# Nanobody design against a putative Rickettsia 17 kDa surface antigen from Rhodospirillales

Target sequence: MDAADNAGLQGALRQVAAKPVDEVVGWANPDSGKRGAVKILRDGYDSDNRPCREFHSVVILDKLYQHATGFLCRQPDGAWEVADLREFPLFRRPD

Starting nanobody, numbered sequentially rather than by an antibody scheme: EVQLLESGGGLVQPGGSLRLSCAASGRSFSLFTLAWFRQAPGKERELVSEIDVFGSTDYADSVKGRFTISRDNSKNTLYLQMNSLKPEDTAVYYCNAEEIFSINGLEYWGQGTLVTVSS

Predicted structure:
């Protein structure tokens, strides 16, 4: 993931934080050829009673898929922070 | 669950054109990478063309410039416009849908539609 990839993903995460469960937000980096999508899986709270939303992220480069899950948790300043990111093994889909 | 049904196959002369359709029932296509595969007699199934959820397309070298993949998410339908058909395009054509958020690569296949290009 280069800096533009990360900016695209962070922008998508900010947008999806305000979306209903299962609504997809996409991003793309034409220079790297990477694309991605994120969606919210469920709502909940962390141990400090902050609102959190679990998300599913996929990053795609050609046939390579990188899945991850994590949480967006509301900070006191109103921003969303990513927590507990779990990456799955790279998956190469058939040609 | 998703069910896929191909249509539009038939017999056509070399140089002719056909348009294949694949209609889906069940879930919306909007979350799926969609593809056309084909299998000629005595050959392995091969990827013909693919279109992702963002509309980005890819084509096998043998069909570039002649075939066009497209999708219409409002009609839950995948298309393949086949122009300048050649006898080597003769095959059963299959619709394939793969959910982009499936960690295990969950995919669905249609039953196929036969295309015969005969001189």
């Amino acid at each position: 993931m280069d800096a533009a990839d990360n900016a695209g993903l962070q922008g998508a995460l900010r947008q999806v934080a305000a979306k209903p469960v299962d609504e997809v937000v996409g991003w793309a980096n034409p220079d790297s050829g990477k694309r991605g999508a994120v969606k919210i899986l469920r709502d909940g709270y962390d141990s400090d009673n902050r609102p959190c939303r679990e998300f599913h992220s996929v990053v795609i480069l050609d046939k390579l898929y990188q899945h991850a899950t994590g949480f967006l948790c509301r900070q006191p300043d109103g921003a969303w922070e990513v927590a507990d990111l779990r990456e799955f093994p790279l998956f190469r889909r058939p040609d | 669950e998703v069910q896929l049904l191909e249509s539009g196959g038939g017999l056509v002369q070399p140089g002719g054109s056909l348009r294949l359709s694949c209609a889906a029932s069940g879930r919306s296509f909007s979350l799926f990478t969609l593809a056309w595969f084909r299998q000629a007699p005595g050959k392995e199934r091969e990827l013909v063309s693919e279109i992702d959820v963002f509309g980005s397309t890819d084509y096998a070298d043998s069909v570039k410039g002649r075939f066009t993949i497209s999708r219409d998410n409002s009609k839950n339908t995948l298309y393949l416009q086949m122009n300048s058909l050649k006898p080597e395009d003769t095959a059963v054509y299959y619709c394939n849908a793969e959910e982009i958020f499936s960690i295990n690569g969950l995919e669905y296949w249609g039953q196929g539609t036969l295309v015969t290009v005969s001189s």

All structures and outcomes here are computed predictions, not experimental measurements.

## Step 1

Q: Binder Ile100, in CDR3, grazes target Ala37, Val58, Tyr65, His67 and Arg93. What does mutating isoleucine 100 to glutamate do to the predicted strength of the complex?

A: It weakens it, and the starting design stays. The model cannot place the variant reliably. A charge probably suits these partly nonpolar surroundings poorly.

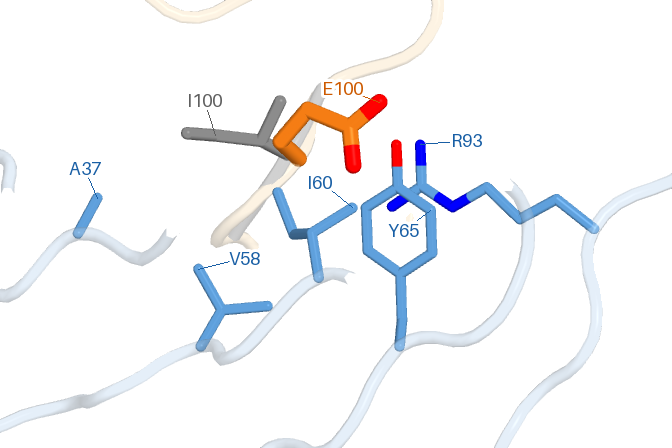
Isoleucine 100 to glutamate, overlaid on the earlier pose near Ala37, Val58, Ile60, Tyr65 and Arg93, with the old side chain gray, the new one orange and target residues blue. Dashes in these pictures mark polar contacts in a single prediction; the text follows the consensus of the predictions, so the two can differ.

## Step 2

Q: Binder Glu99, in CDR3, makes a backbone hydrogen bond to target Arg93. Up, down or flat: how does glutamate 99 to asparagine affect predicted binding?

A: Down, so the mutation is dropped. No dependable pose emerges. Asparagine has the same backbone, so the old contact does not explain the loss.

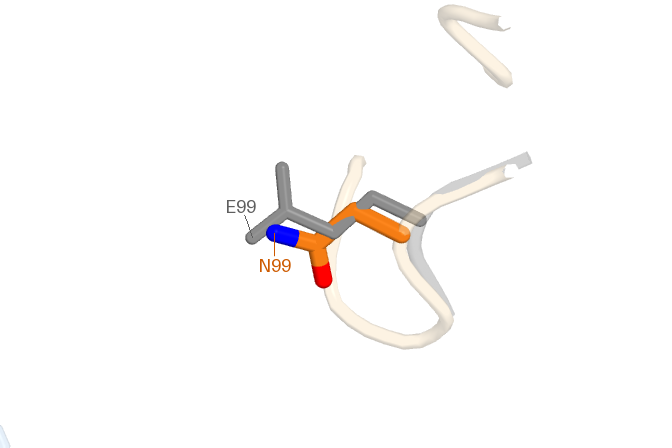
Glutamate 99 to asparagine, with no target residue near enough to draw.

## Step 3

Q: Binder Glu98, in CDR3, lies against target Arg93 and forms a salt bridge with it. Is glutamate 98 to tyrosine worth pursuing for binding?

A: Yes, it is predicted to bind far better and becomes the best design so far. Tyr98 nestles against target Tyr65, Phe91 and Arg93. Binder Glu99 loses its backbone bond, but binder Thr33 gains a hydrogen bond to target Tyr65, and binder Glu50 and Asp58 gain salt bridges to target Arg93 and Lys63, respectively. The ring likely fills an aromatic patch while another acid takes over the pairing with arginine.

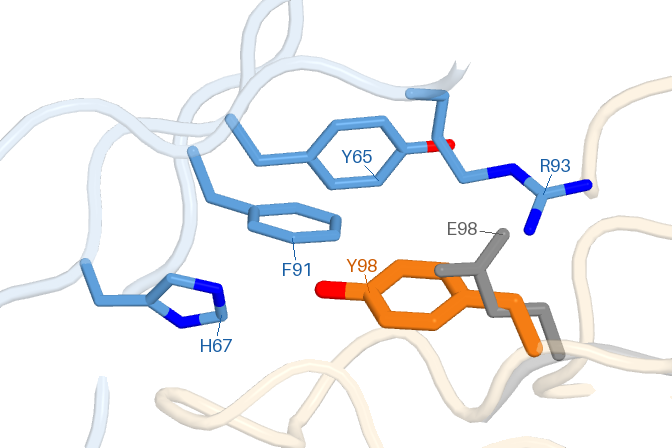
Glutamate 98 to tyrosine beside target Tyr65, His67, Phe91 and Arg93.

## Step 4

Q: Binder Phe101, in CDR3, sits among target Val24, Ala37, Val38, Lys39, His56 and Val58. Is phenylalanine 101 to tyrosine deleterious to binding?

A: Yes, severely so in the prediction, and Phe101 stays. The variant finds no trustworthy pose. Only a hydroxyl is added, which suggests that this largely nonpolar site lacks room or a partner for it.

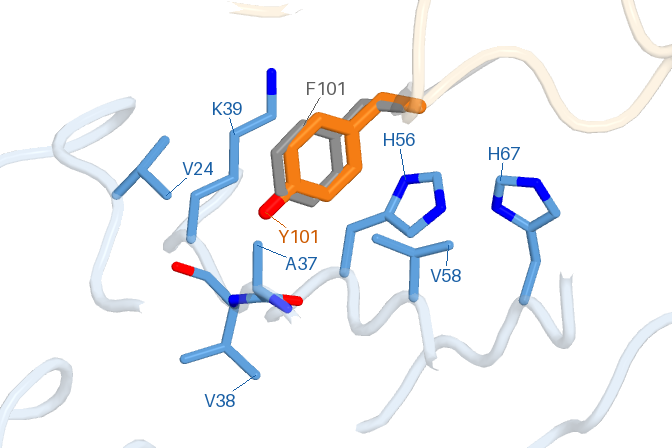
Phenylalanine 101 to tyrosine among target Val24, Ala37, Lys39, His56 and Val58.

## Step 5

Q: Binder Asn96, at the base of CDR3, hydrogen-bonds to target Arg93. True or false: relative to the best design so far, asparagine 96 to glutamine would favor binding.

A: False; it is predicted to disfavor binding and is set aside. Gln96 keeps the bond, but three links are lost: binder Thr33 to target Tyr65, binder Leu47 to target Asp95, and binder Asp58 to target Lys63. In this setting, the longer side chain may nudge the pose.

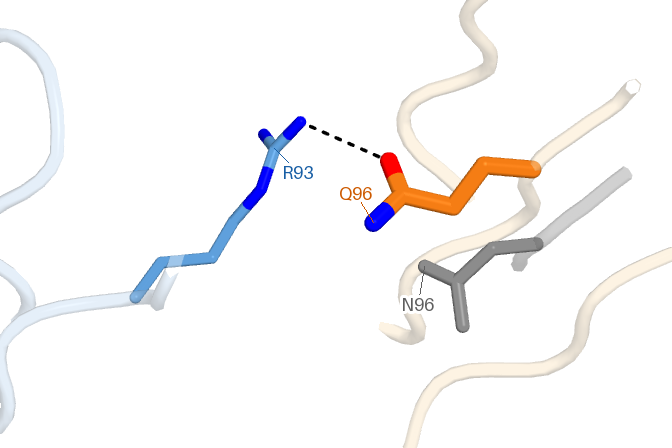
Asparagine 96 to glutamine beside target Arg93.

## Step 6

Q: Binder Thr33 (CDR1) hydrogen-bonds to target Tyr65, binder Asp58 (CDR2) pairs with target Lys63, and binder Ser102 (CDR3) brushes target His67. Does predicted binding rise after threonine 33 to leucine, aspartate 58 to glutamate and serine 102 to alanine?

A: No, it falls, and none is kept. Leu33 only skims target Tyr65 and Arg93, Glu58 holds no lasting contact, and Ala102 still brushes His67. Binder Leu47, Glu50 and Asn96 also lose links. The missing polar bonds plausibly matter, but no single mutation can be blamed.

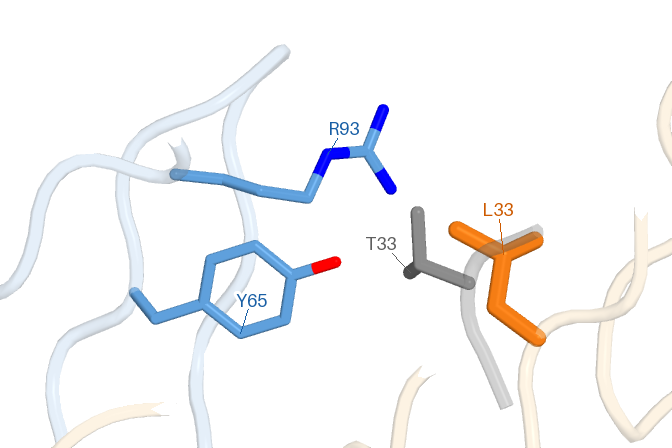
Threonine 33 to leucine near target Tyr65 and Arg93.

## Step 7

Q: Binder Glu50 (CDR2) forms salt bridges with target Lys63 and Arg93. In CDR3, Ile100 rests on target Tyr65, and Ile103 on target His56, His67 and Phe88. What do glutamate 50 to tryptophan, isoleucine 100 to serine and isoleucine 103 to glutamine do to the complex?

A: They greatly weaken it in the model and are discarded. The pose becomes uncertain. An acid and two nonpolar side chains go at once, and any of those losses could be responsible.

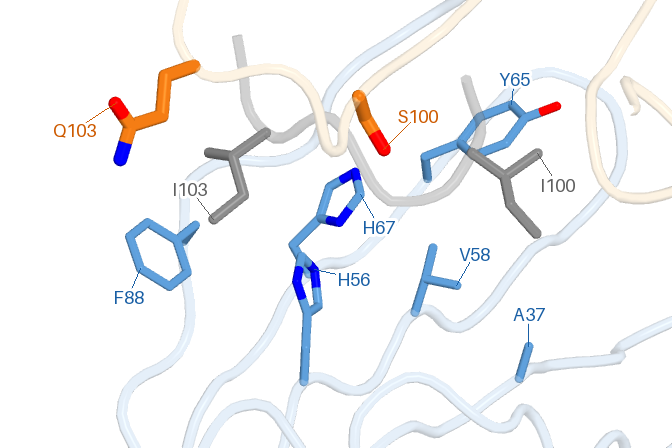
Isoleucine 100 to serine and isoleucine 103 to glutamine, overlaid on the earlier pose near target His56, Tyr65, His67 and Phe88.

## Step 8

Q: Binder Glu107, in CDR3, forms a salt bridge with target Arg93. Up, down or flat: where does glutamate 107 to arginine send predicted binding?

A: Down, so Glu107 remains. Arg107 lies against target Pro94 instead, and binder Phe37 reaches target Asp95, while binder Thr33, Leu47 and Asp58 lose their links. Reversing the charge likely turns attraction to Arg93 into repulsion.

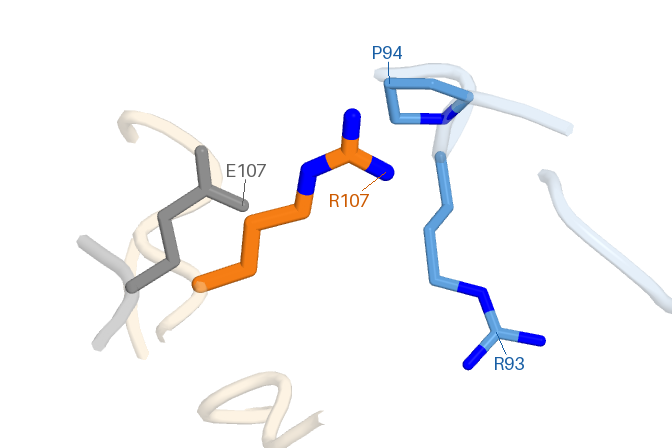
Glutamate 107 to arginine near target Arg93 and Pro94.

## Step 9

Q: In CDR2, binder Asp52 and Asp58 pair with target Arg35 and Lys63, respectively, while binder Phe101 fills the site around target Ala37 and His56. Is a variant with aspartate 52 to glycine, aspartate 58 to glutamate and phenylalanine 101 to asparagine worth pursuing?

A: No, it is predicted to bind far worse and is dropped. No convincing placement is found. A small polar residue in a greasy site is one suspect, and the removal of Asp52's charge is another.

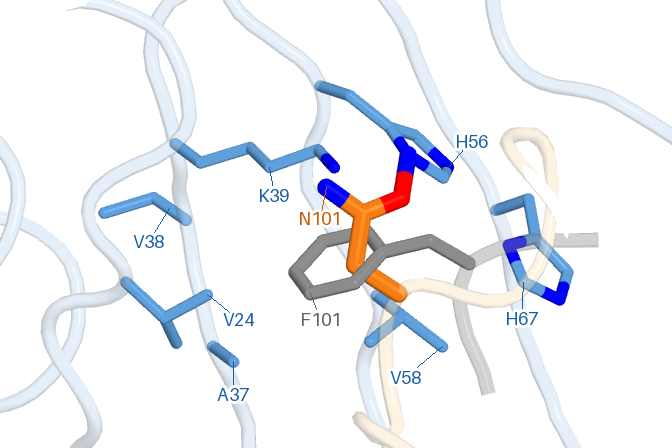
Phenylalanine 101 to asparagine among target Val24, Ala37, Lys39, His56 and Val58.

## Step 10

Q: Binder Phe54, in CDR2, leans on target Arg35 and Gly36. Is phenylalanine 54 to proline deleterious to binding?

A: Yes, the model finds it deleterious, and Phe54 stays. Pro54 meets target Gly26 and Trp27 instead, and binder Ile100 reaches target Val58. Binder Leu31 leaves target Val24, and binder Thr33 and Leu47 lose their links. Proline's small, rigid ring may reshape the loop and shift the binder.

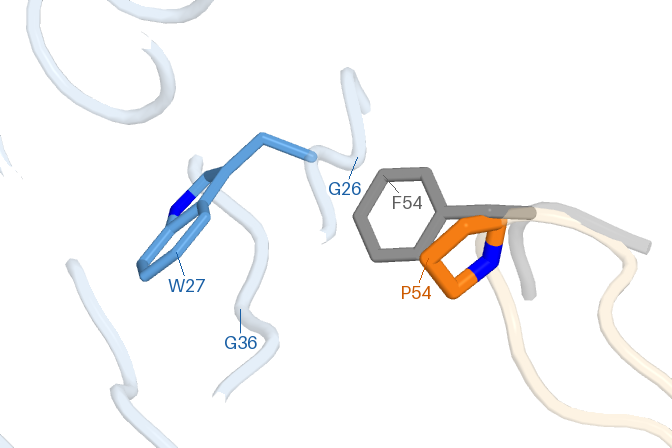
Phenylalanine 54 to proline, with the old binder overlaid on the new pose near target Gly26, Trp27 and Gly36.

## Step 11

Q: Binder Asp52 pairs with target Arg35, binder Tyr98 contacts target Tyr65, Phe91 and Arg93, and binder Phe101 occupies the site around target Ala37. True or false: aspartate 52 to glycine, tyrosine 98 to leucine and phenylalanine 101 to tyrosine together would favor binding.

A: False; they are predicted to disfavor it strongly and are not kept. The complex cannot be modelled with confidence. Tyr101 did similar harm alone in step 4, so this says little about the other two.

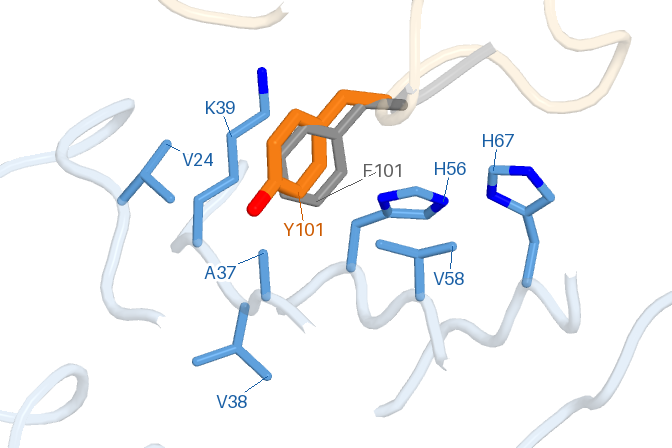
Phenylalanine 101 to tyrosine near target Ala37, Val38, Lys39, His56 and Val58.

## Step 12

Q: Binder Glu50 bridges target Lys63 and Arg93, binder Tyr98 covers the patch at target Tyr65 and Phe91, and binder Ser102 grazes target His67. Does predicted binding rise after glutamate 50 to alanine, tyrosine 98 to arginine and serine 102 to glutamate?

A: No, it falls steeply, and the set is dropped. Ala50, Arg98 and Glu102 make only glancing contact with target Arg93, Phe91 and His67, respectively. Binder Thr33, Leu47 and Asn96 lose their links. Removing an acid and adding a positive charge near Arg93 probably both hurt, though their shares are unknown.

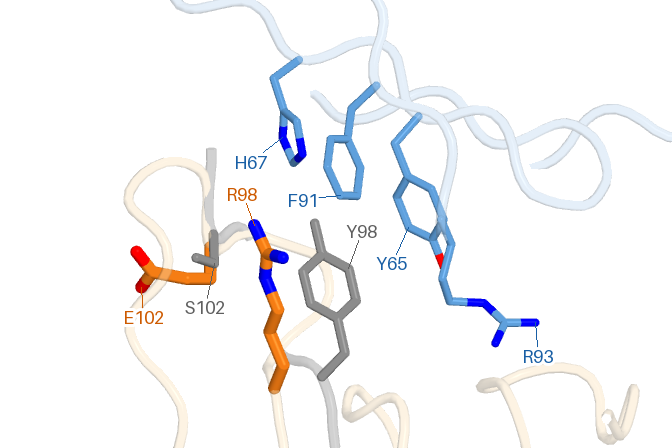
Tyrosine 98 to arginine and serine 102 to glutamate near target Tyr65, His67, Phe91 and Arg93.

## Step 13

Q: Binder Glu50, in CDR2, pairs with both target Lys63 and Arg93. What does glutamate 50 to tyrosine do to the predicted strength of the complex?

A: It weakens it greatly, so Glu50 stays. Tyr50 has no persistent contact, and binder Thr33, Leu47 and Asp58 lose their links. Together with the tryptophan and alanine variants, this single mutation suggests that the position needs its negative charge.

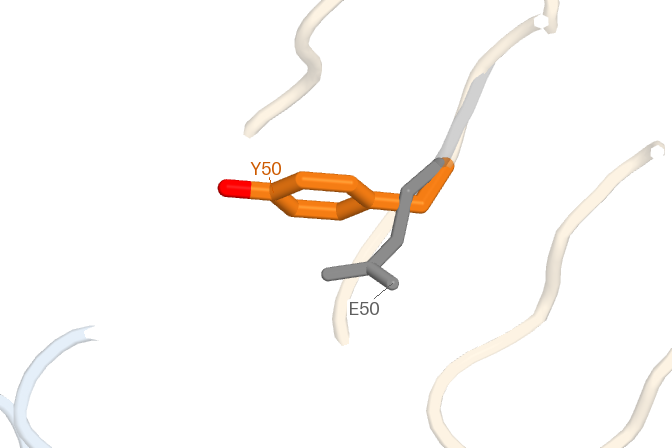
Glutamate 50 to tyrosine, with the old binder overlaid on the new pose and no target residue near enough to draw.

## Step 14

Q: In CDR3, binder Tyr98 contacts target Tyr65, Phe91 and Arg93, Ser102 skims target His67, and Ile103 meets target His56, His67 and Phe88. Up, down or flat: how do tyrosine 98 to isoleucine, serine 102 to leucine and isoleucine 103 to threonine affect predicted binding?

A: Far down, and none is carried forward. No reliable pose results. Smaller side chains at 98 and 103 may leave the aromatic surface poorly covered, but the effects cannot be separated.

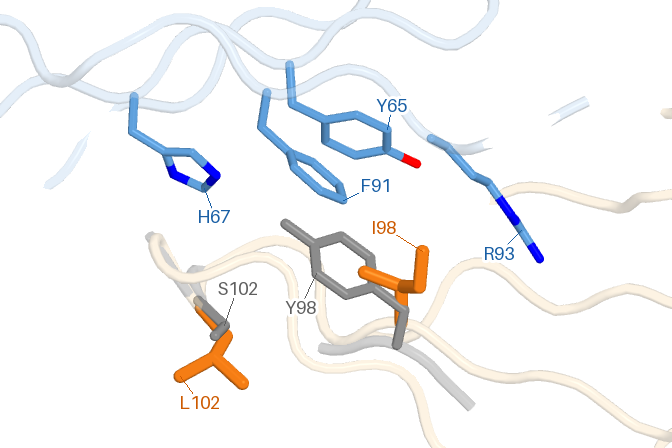
Tyrosine 98 to isoleucine and serine 102 to leucine near target Tyr65, His67, Phe91 and Arg93.

## Step 15

Q: Binder Asn96 hydrogen-bonds to target Arg93. Is asparagine 96 to glutamate worth pursuing for binding?

A: No, it is predicted to bind worse and is dropped. Glu96 forms a salt bridge with Arg93, yet binder Thr33, Leu47 and Asp58 lose their links, as with glutamine in step 5. The shared extra length may matter more here than charge.

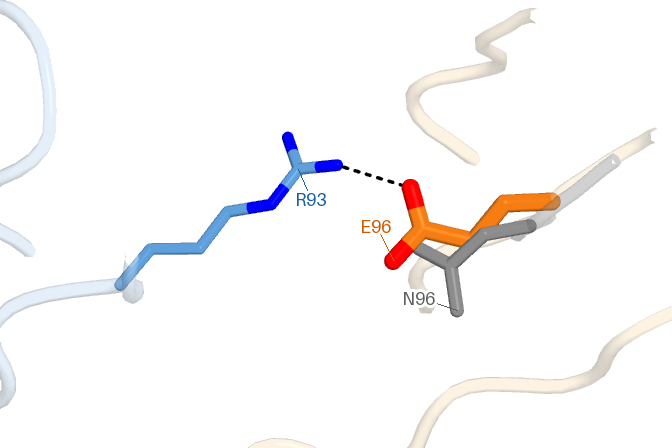
Asparagine 96 to glutamate beside target Arg93.

## Step 16

Q: Binder Asp52 pairs with target Arg35, binder Ile100 rests on target Tyr65, and binder Phe101 fills the site around target Ala37. Is combining aspartate 52 to serine, isoleucine 100 to glutamate and phenylalanine 101 to leucine deleterious?

A: Yes, predicted binding suffers badly, and the combination is discarded. The model settles on no credible pose. Glu100 was already unfavorable in step 1, so Ser52 and Leu101 cannot be judged individually.

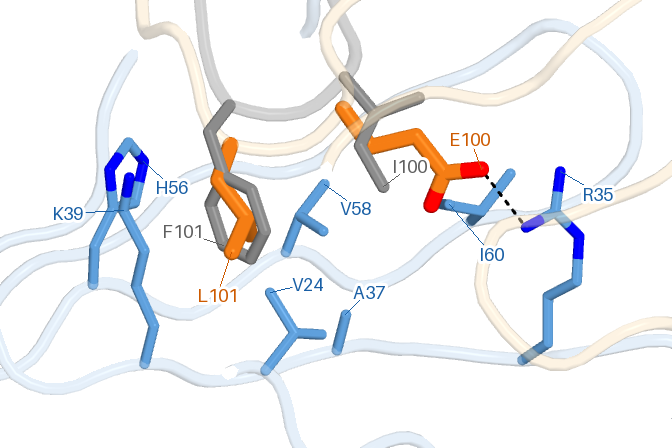
Phenylalanine 101 to leucine and isoleucine 100 to glutamate near target Arg35, Ala37, His56, Val58 and Ile60.

## Step 17

Q: In CDR3, binder Asn96 bonds to target Arg93, Phe101 spans target Val24, Ala37, Val38, Lys39, His56 and Val58, and Gly105 just reaches target Phe91. True or false: asparagine 96 to glutamine, phenylalanine 101 to methionine and glycine 105 to valine together would favor binding.

A: True; predicted binding improves, and this becomes the best design so far. Gln96 keeps the bond to Arg93. Met101 lies against Ala37, Val38, Lys39 and His56 and adds a backbone hydrogen bond to Lys39. Val105 presses on Phe91, and binder Phe54 gains target Ile60.

Flexible methionine may let the backbone approach the target's strand, while valine supplies nonpolar surface that glycine lacks. Gln96 alone was unfavorable, so the gain probably involves the other mutations, though neither is isolated.

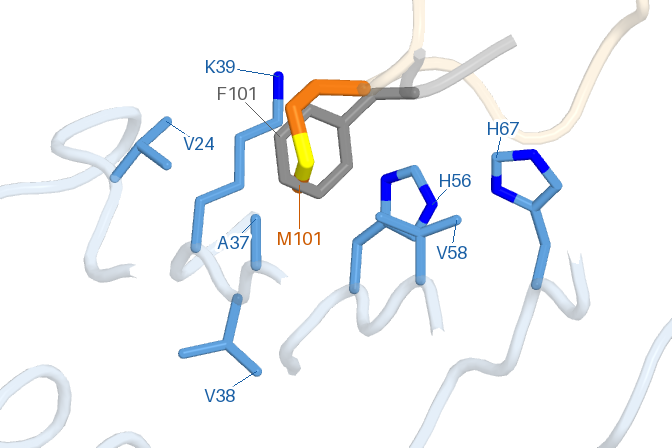
Phenylalanine 101 to methionine among target Ala37, Val38, Lys39, His56 and Val58.

## Step 18

Q: Binder Leu31 (CDR1) touches target Val24, binder Phe54 lies on target Arg35 and Ile60, and binder Glu107 pairs with target Arg93. Does predicted binding rise after leucine 31 to proline, phenylalanine 54 to leucine and glutamate 107 to aspartate?

A: No, it falls sharply, and none is kept. The binder's placement becomes uncertain. Each replacement is smaller and may fall short of its partner, and proline could also distort CDR1.

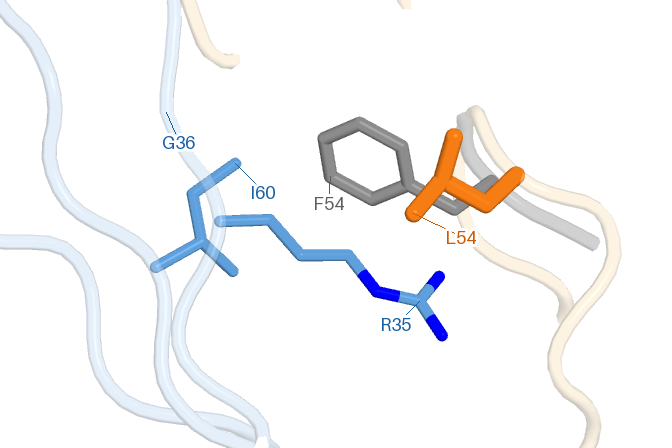
Phenylalanine 54 to leucine, overlaid on the earlier pose near target Arg35, Gly36 and Ile60.

## Step 19

Q: Binder Tyr98 contacts target Tyr65, Phe91 and Arg93 and now hydrogen-bonds to target His67. Binder Ile103 meets target His56 and Phe88, and binder Val105 meets target Phe91. What do tyrosine 98 to lysine, isoleucine 103 to methionine and valine 105 to threonine do to the complex?

A: They greatly weaken it in the model and are dropped. No firm pose emerges. Replacing a ring with a positive charge beside Arg93 is a likely contributor, but it is not tested alone.

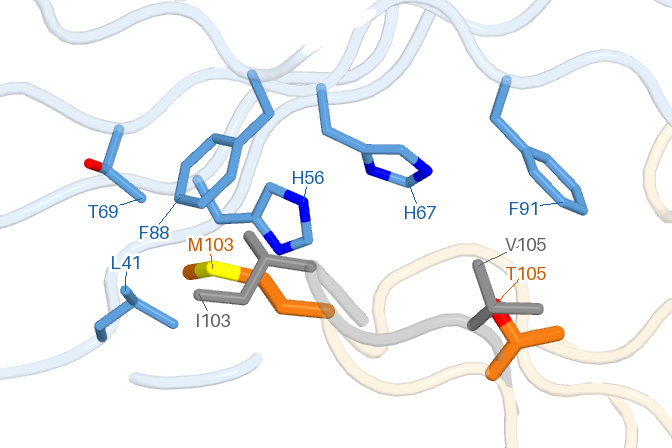
Isoleucine 103 to methionine and valine 105 to threonine near target His56, His67, Phe88 and Phe91.

## What this target wants from a binder

The best design overall comes from step 17. It carries glutamate 98 to tyrosine, asparagine 96 to glutamine, phenylalanine 101 to methionine and glycine 105 to valine. It is predicted to bind far better than the start, with moderate confidence in the modelled interface.

Final sequence: EVQLLESGGGLVQPGGSLRLSCAASGRSFSLFTLAWFRQAPGKERELVSEIDVFGSTDYADSVKGRFTISRDNSKNTLYLQMNSLKPEDTAVYYCQAYEIMSINVLEYWGQGTLVTVSS

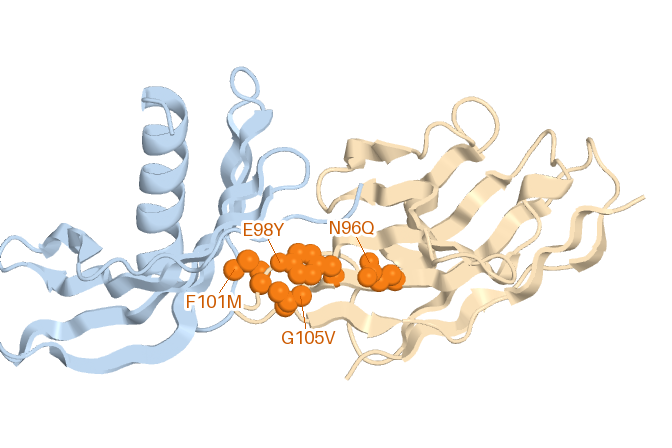
The final complex, with the target pale blue, the binder pale orange and side chains that differ from the start as orange spheres.

The predictions favor a CDR3 that covers the target's aromatic and nonpolar surface. Binder Tyr98, against target Tyr65, Phe91 and Arg93, is the clearest single gain. Position 101 suits methionine or phenylalanine beside target Ala37, Val38, Lys39 and His56. Binder Ile100, Ile103 and Val105 extend the nonpolar cover, with Leu31 and Phe54 contributing from the other loops.

Around this core, the predictions favor acids facing the target's positive charges: binder Glu50 toward Lys63 and Arg93, Asp58 toward Lys63, and Glu107 toward Arg93. Binder Thr33 hydrogen-bonds to target Tyr65, and a neutral amide at binder position 96 bonds to target Arg93.

They disfavor tyrosine at binder position 101, glutamate at 100, asparagine at 99, proline at 54, arginine at 107 and loss of the acid at 50. An extra salt bridge, as at 96, is also worth avoiding when it costs contacts elsewhere.